# Fitting a helical minibinder to an acidic site

How does a binder grip a surface where carboxylates crowd around aromatic rings and a partly hydrophobic loop? Charged groups need partners to replace the water they lose, while nonpolar groups need cover. Nicotinamide riboside kinase 2 from Hexamita inflata poses this problem to an 86-residue minibinder.

Target sequence: MKIFINGLSCSGKSTLSMKLAEQLNYKIIHTDDYYIDGYEGNWDEPQAFQINKLIEDINSQNDLIVEGIMSYFCVTLISNKENFKLIYIDQTIEKCFERRSKRKQALCCEQEYFQTIVIPGYQKYCKNLFNELKEIVQYEIIDMKSD

Starting binder: NDEERRREIRFRIIRLKRMSEWLNRKLQRFIAEGGEPDREELEKFRERFERIKRRLEELLEEAEDEEDREDIELIIEEVDEYIEEI

Predicted complex (target, then binder):
């Protein structure tokens, strides 16, 4: 089975994904490991990632967790979705930004960047894709809004 | 227009910060996994951090707003700290 886990930045998706991988004894792929080195464009879009390498590595495994902001985009590129499962980590934008803002050395301009770059990417490549893919792939929603 | 130019500079600042933090996470995983890390690979990390630092220094020359310049200088200090661990 291949499990594709996504959510907004700072939603807790990486921590949950590593715990689940340990419990299932699955290998884990983090889509963030596939950024193009030195990419100067928008980091919340597929063009920032080595997508072909990412798909190749996903297809090389039978049992796998794929965690990250591009995990659902990869599902759209794989024709055989048999035994795929989506996990959507549901956290509020306000809480995710609050966690991001508590990081040491938060920059003065980070709110505008979050609103104009990070959120549109999340809407397009996580939330909207989840709503489309859940019609054809089994799924689970993990509600984190009370945390 | 000056507001649009400043926004472009601010977004470049944030992208360079994300690049440096991403590269440092890869470095820390490389060190943690390797037992005794290959020095040739560590020097490749140093070279990549040095490239980020040069791009930050170029951006510092373009930035006119003092708050933006202070942000750039803070990131340069972070990158220098990452390099020191190599």
């Amino acid at each position: 089975m291949k499990i594709f886990i996504n959510g907004l930045s700072c939603s807790g998706k990486s921590t949950l994904s590593m715990k689940l991988a340990e419990q299932l004894n699955y290998k884990i792929i983090h889509t963030d490991d596939y950024y193009i080195d030195g990419y100067e464009g928008n980091w919340d879009e597929p063009q920032a990632f080595q997508i072909n390498k990412l798909i190749e590595d996903i297809n090389s495994q039978n049992d796998l967790i794929v965690e990250g902001i591009m995990s659902y985009f990869c599902v759209t590129l794989i024709s055989n979705k048999e035994n795929f499962k989506l996990i959507y980590i549901d956290q509020t934008i306000e809480k995710c930004f609050e966690r991001r803002s508590k990081r040491k050395q938060a920059l003065c301009c980070e709110q505008e960047y979050f609103q104009t770059i990070v959120i549109p990417g999340y809407q397009k490549y996580c939330k909207n894709l989840f709503n489309e893919l859940k019609e054809i792939v089994q799924y689970e929603i993990i509600d984190m809004k009370s945390d | 227009n000056d507001e649009e130019r400043r926004r472009e500079i601010r977004f470049r600042i944030i992208r360079l910060k994300r690049m440096s933090e991403w590269l440092n996470r890869k470095l820390q995983r490389f060190i943690a996994e390797g037992g005794e890390p290959d020095r040739e690979e560590l020097e490749k990390f140093r070279e990549r951090f040095e490239r980020i630092k040069r791009r930050l220094e170029e951006l510092l020359e373009e930035a006119e707003d003092e708050e933006d310049r202070e942000d750039i200088e803070l990131i340069i200090e972070e990158v220098d700290e990452y390099i020191e661990e190599i």

Every structure here is computed, and every verdict on binding is a prediction from the modelled interface, not a measurement. A script chooses the mutations, always in the binder. Each mutant is built on and compared with the reference, the best design so far.

## Around target C108 and C109

Q: Binder E67, on helix 3, only grazes target C108. If you try E67A, what would you anticipate for binding?

A: Essentially no predicted change, so the starting design remains the reference. Alanine grazes the same cysteine, suggesting that the carboxylate adds little.

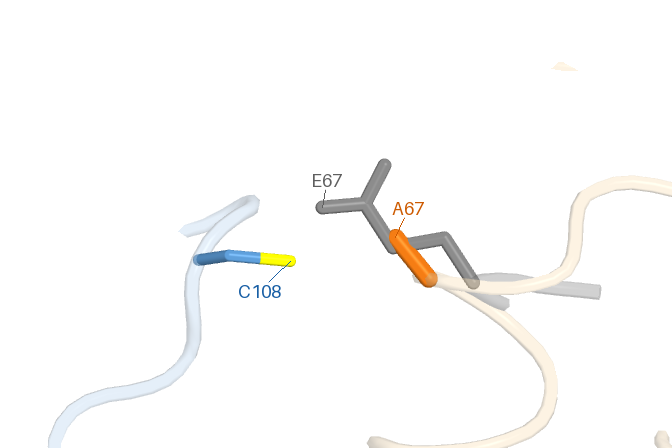
E67A beside target C108, with the old side chain gray, the new one orange and target residues blue. Here and below, any dashes link polar atoms that lie close in one sampled model; the discussion ignores those that don't recur across predictions.

Q: Binder I14, on helix 1, rests against target C109, E110 and Y113. Does I14A bind less well than the reference?

A: No, about as well in the prediction, and it is not kept. Alanine retains those partners while its neighbors adjust: binder E21 gains a salt bridge to target R103, for example, but binder R18 loses its hydrogen bond to target Y113. Such changes may offset each other.

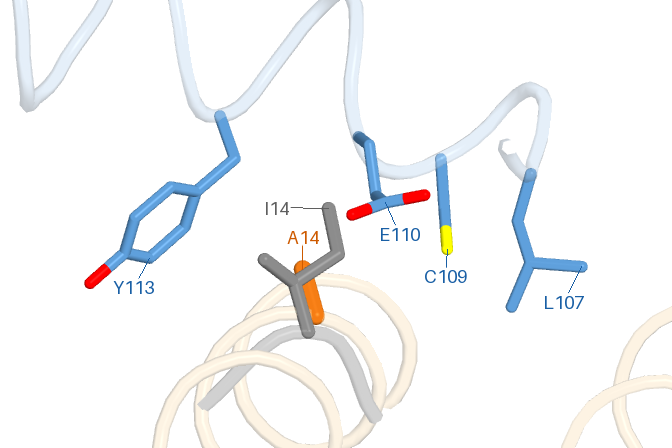
I14A among target L107, C109, E110 and Y113.

## The acidic patches and aromatic rings

Q: Binder R51, on helix 2, brushes target D37. A basic question: what does R51N do to affinity?

A: It leaves predicted affinity about the same, and the reference stands. Asparagine has no lasting target contact, though binder L74 now meets target Q105. Position 51 appears peripheral.

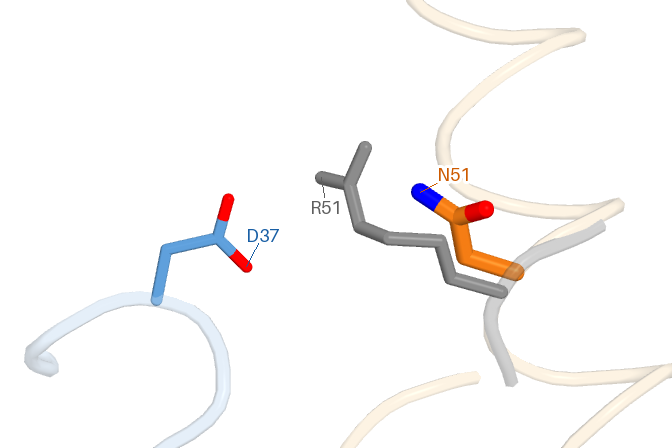
R51N near target D37.

Q: Binder R7 and R48 form salt bridges with target E112 and D37, respectively. Binder F11 lies against target E112, Y113 and I117, and binder K26 grazes target D33. What would you expect from R7K+F11R+K26N+R48Y?

A: A large predicted decline, with no reliable bound arrangement. Putting a charge where a ring covers nonpolar surface is a plausible cause, but the mutations cannot be separated.

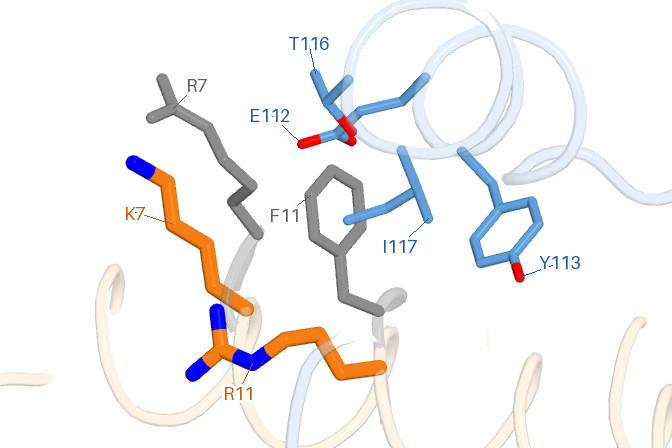
F11R and R7K with target E112, Y113, T116 and I117.

Q: Binder R18 bridges to target D44, hydrogen-bonds to Y35 and Y113, and leans on W43. Binder M19 touches target G38, E40 and W43, while binder R7 and R55 pair with target E112 and E40. Does R7H+R18Y+M19V+R55Y bind less well?

A: Yes, far less well by prediction, and the binder cannot be placed with confidence. Removing so much positive charge opposite an acidic surface probably contributes.

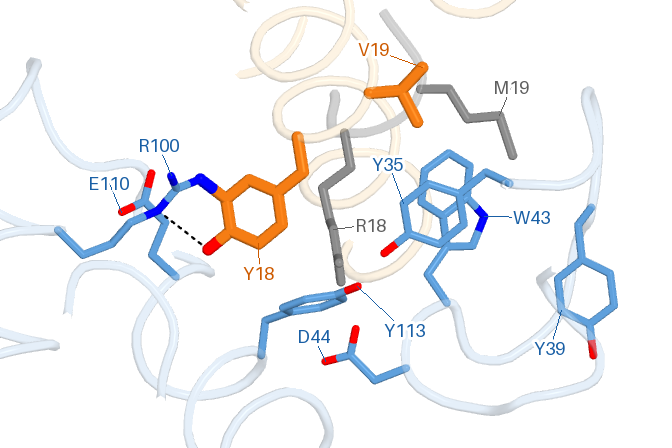
R18Y and M19V near target Y35, W43, D44 and Y113.

Q: Binder D71 rests on target L107, binder F11 covers target Y113 and I117, and binder R7 and R48 pair with target acids. What does R7Y+F11I+R48H+D71W do to affinity?

A: It sharply reduces predicted affinity, leaving no trustworthy picture of the contacts. Lost salt bridges, altered packing or tryptophan's bulk could each be responsible.

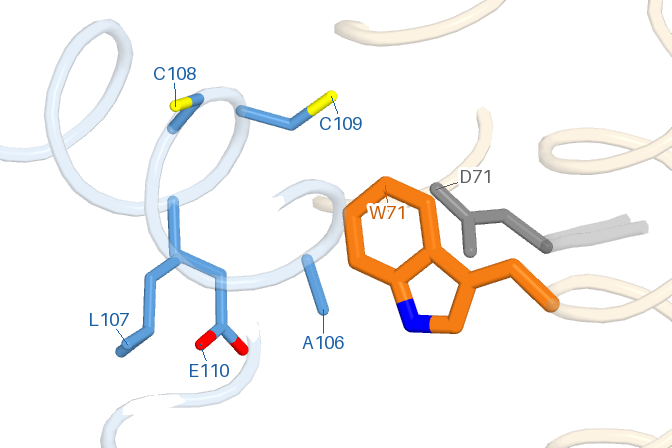
D71W beside the target stretch from A106 to E110.

Q: Binder K17 and E78 contact target L107 and Q105, respectively, while binder F11 and R48 have the partners just described. What do you anticipate from F11L+K17S+R48L+E78M?

A: A steep decline in computed binding, so the starting design is still the reference. The bound geometry is too uncertain to explain it, although losing both a ring and polar partners may matter.

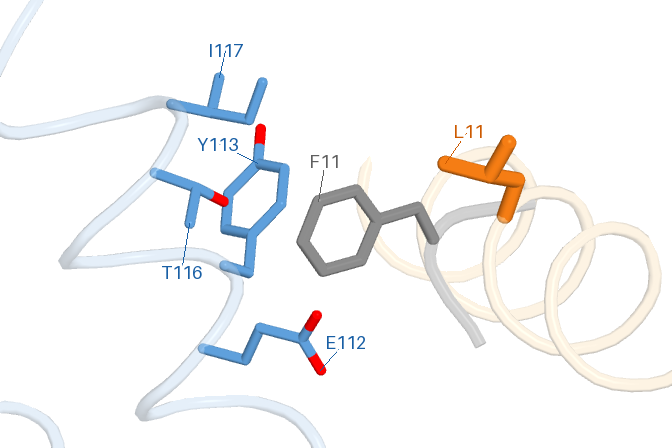
F11L facing target E112, Y113, T116 and I117.

Q: Now take binder F11 alone, with its ring against target E112, Y113 and I117. Does F11A bind less well than the reference?

A: Yes, it is predicted to bind less well and is set aside. Alanine makes no steady contact, and binder R7 loses its salt bridge to target E112. Binder D71 gains hydrogen bonds to the backbone of target C108 and C109, apparently too little to replace the ring's packing.

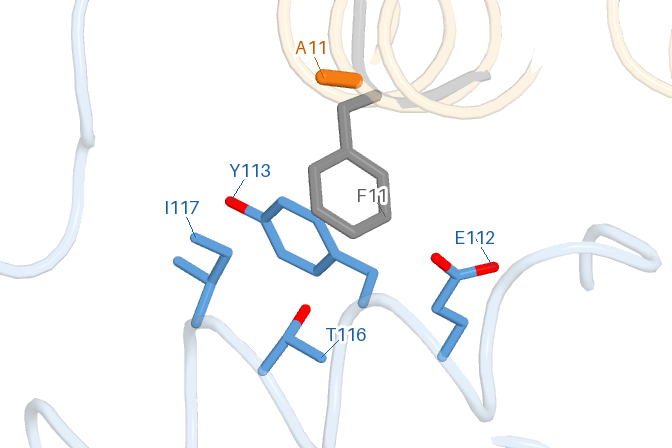
F11A facing target E112, Y113, T116 and I117.

Q: Binder R15 hydrogen-bonds to the backbone of target E40. What does the charge reversal R15D do to affinity?

A: It raises predicted affinity, and this mutant becomes the reference. Aspartate hydrogen-bonds to target Y113 instead. A short acceptor probably suits the tyrosine hydroxyl, so the local partner can matter more than the site's overall charge.

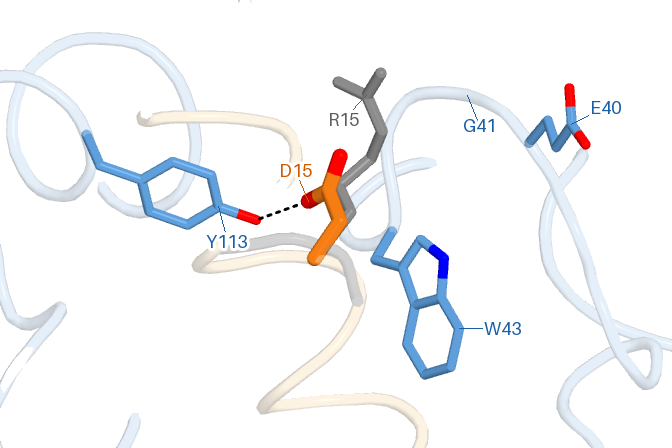
R15D among target E40, G41, W43 and Y113.

Q: Binder R18 pairs with target D44 and contacts W43 and Y113, but sits near the like charge of target R100. Binder R7 pairs with target E112, binder D71 touches target L107, and binder L74 has no steady partner. What would you expect from R7L+R18E+D71S+L74M?

A: A large predicted decline. Binder E18 bridges to target R100 and R103, but binder L7 loses contact, and S71 and M74 only skim the target loop. The new charge pairs seemingly cannot repay the combined losses.

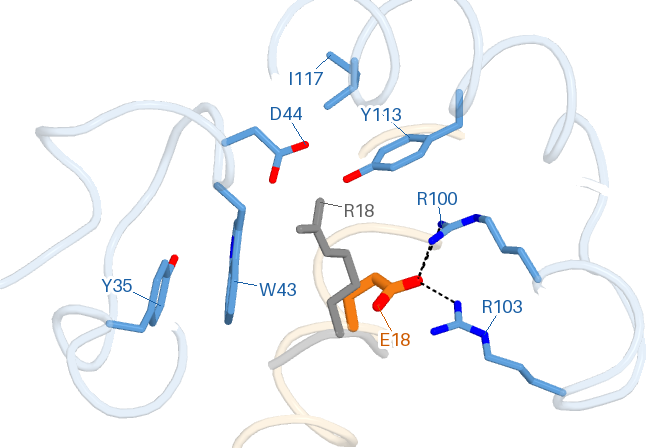
R18E with target W43, D44, R100, R103 and Y113.

## Target L107 and the periphery

Q: Binder D71 lies against target L107. Does D71N bind less well?

A: No, about as well in the model, and it is not adopted. The similarly sized amide keeps that contact, suggesting that charge matters little here.

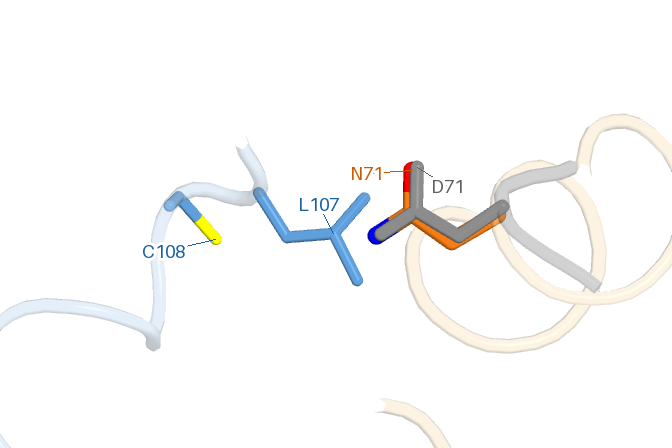
D71N beside target L107 and C108.

Q: Neither binder E4 nor D68 consistently touches the target. What does E4M+D68V do to affinity?

A: It leaves predicted affinity essentially alone, and the reference stays. Neither new side chain engages the target, which probably explains the result, despite small contact shifts around target C108 and E40.

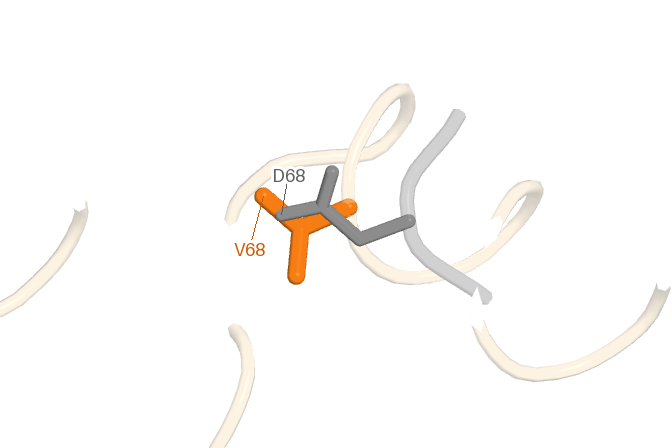
D68V, with no target residue close enough to be drawn.

## The target stretch from D33 to D44

Q: Binder M19 rests on target G38 and W43, and binder R25 has no steady partner. Binder K26 grazes target D33, and binder R55 pairs with target E40. What do you anticipate from M19Y+R25L+K26E+R55K?

A: A large drop in predicted binding, with no dependable placement of the binder. Tyrosine may crowd the target loop, and glutamate may repel target D33, but neither is tested alone.

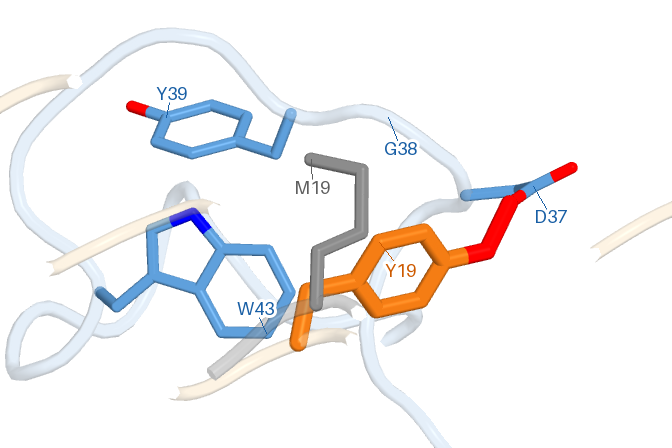
M19Y near target D37, G38, Y39 and W43.

Q: Binder M19, K26 and R55 start from those same contacts, and binder I13 has no lasting one. Does I13T+M19Q+K26Q+R55K bind less well than the reference?

A: No, it is predicted to bind better, and all four mutations join R15D in the reference. Binder Q19 stays against target W43 and hydrogen-bonds to the backbone of target Y39, while binder Q26 hydrogen-bonds to target D33. Binder K55 keeps the bridge to target E40, which binder R12 now also pairs with, and binder T13 brushes target L107.

The glutamines plausibly help by supplying well-placed amides, though credit belongs to the group. R55K also occurs in the previous mutant, so it cannot alone explain the difference.

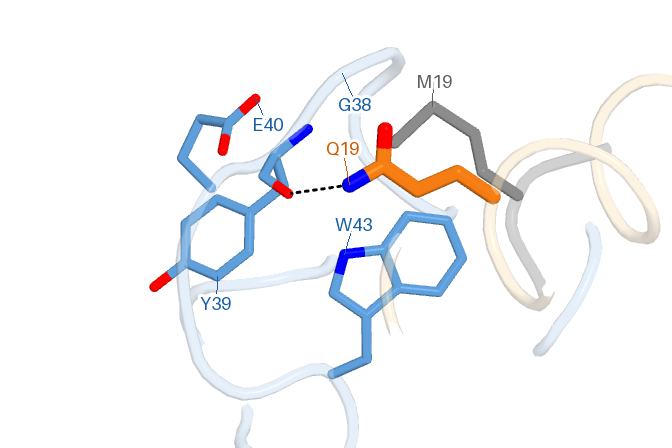
M19Q near target G38, Y39, E40 and W43.

Q: Binder R18 now bridges to target D44, lies against W43 and hydrogen-bonds to Y35 and Y113. Forgive the simple question, but what does R18S do to affinity?

A: It greatly reduces predicted affinity. Serine merely grazes target K104, and binder K17 loses its hydrogen bond to the backbone of target Q105. Serine presumably lacks both the reach and the charge for arginine's partners.

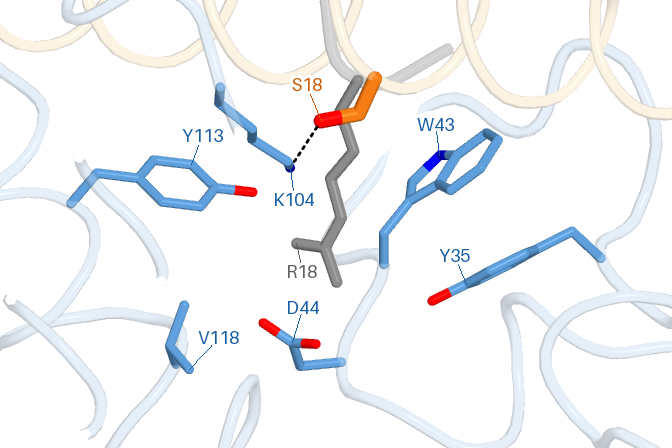
R18S with target Y35, W43, D44, K104 and Y113.

Q: Start again from binder R18, engaged with target Y35, W43, D44 and Y113. What would you expect from R18Q?

A: A large predicted decline, so arginine stays. Glutamine touches and hydrogen-bonds to target Y113 but loses the other partners, and some neighboring contacts disappear too. A longer neutral polar group seems insufficient where a flat, charged guanidinium can serve both rings and carboxylate.

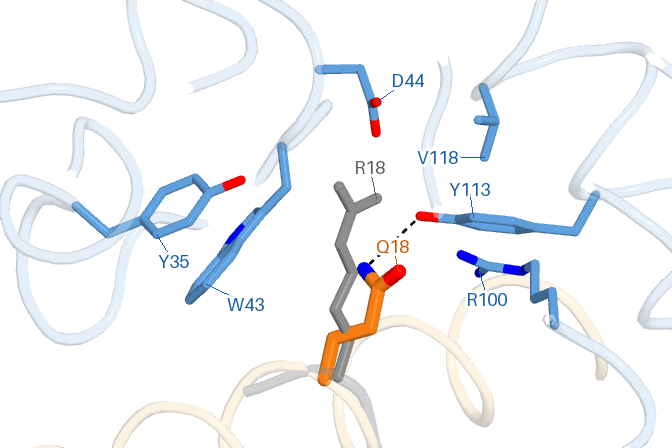
R18Q with target Y35, W43, D44, R100 and Y113.

## The flanks at target Q105 and D33

Q: Binder K17 hydrogen-bonds to the backbone of target Q105, touches L107 and bridges to E110. Binder R29 pairs with target D33. Does K17N+R29K bind less well?

A: No, it is predicted to bind better, and both mutations are kept. Binder N17 retains only the contact with target L107, and binder K29 preserves the salt bridge. Binder I14 gains target L107 and loses E110. These contacts do not readily explain the gain, and neither mutation is isolated.

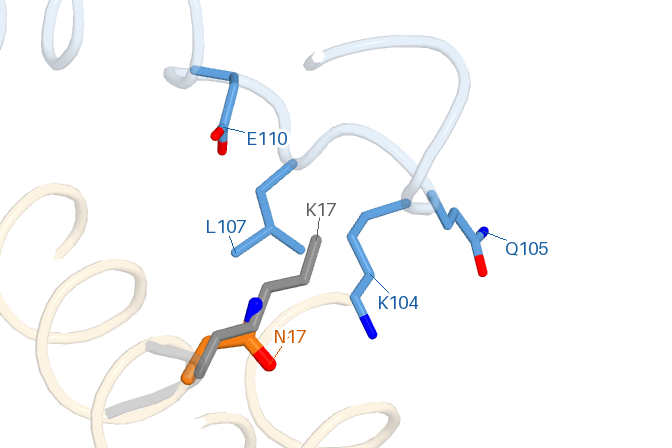
K17N beside target K104, Q105, L107 and E110.

## The whole interface

The best design carries I13T+R15D+K17N+M19Q+K26Q+R29K+R55K. It is predicted to bind far better than the start, with a confidently modelled interface.

Final binder: NDEERRREIRFRTIDLNRQSEWLNRQLQKFIAEGGEPDREELEKFRERFERIKRKLEELLEEAEDEEDREDIELIIEEVDEYIEEI

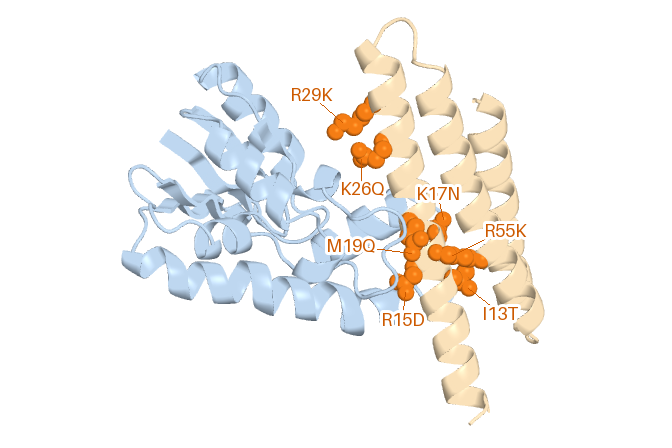
The final complex, with the target pale blue, the binder pale orange and side chains that differ from the start as orange spheres.

The predictions favor an interface carried by binder helix 1. The clearest evidence supports arginine at 18 for target D44, W43 and Y113, phenylalanine at 11 over target Y113 and I117, and aspartate at 15 for target Y113.

With less certainty, because they arrive in groups, the predictions favor neutral amides at binder positions 17, 19 and 26. Positive side chains at binder 7, 29, 48 and 55 meet target E112, D33, D37 and E40, respectively, though none is tested alone. Binder positions 4, 14, 51, 67, 68 and 71 tolerate the mutations E4M, I14A, R51N, E67A, D68V and D71N.

For predicted affinity, avoid replacing binder R18, stripping the ring from F11, or giving up several salt bridges and packing contacts together.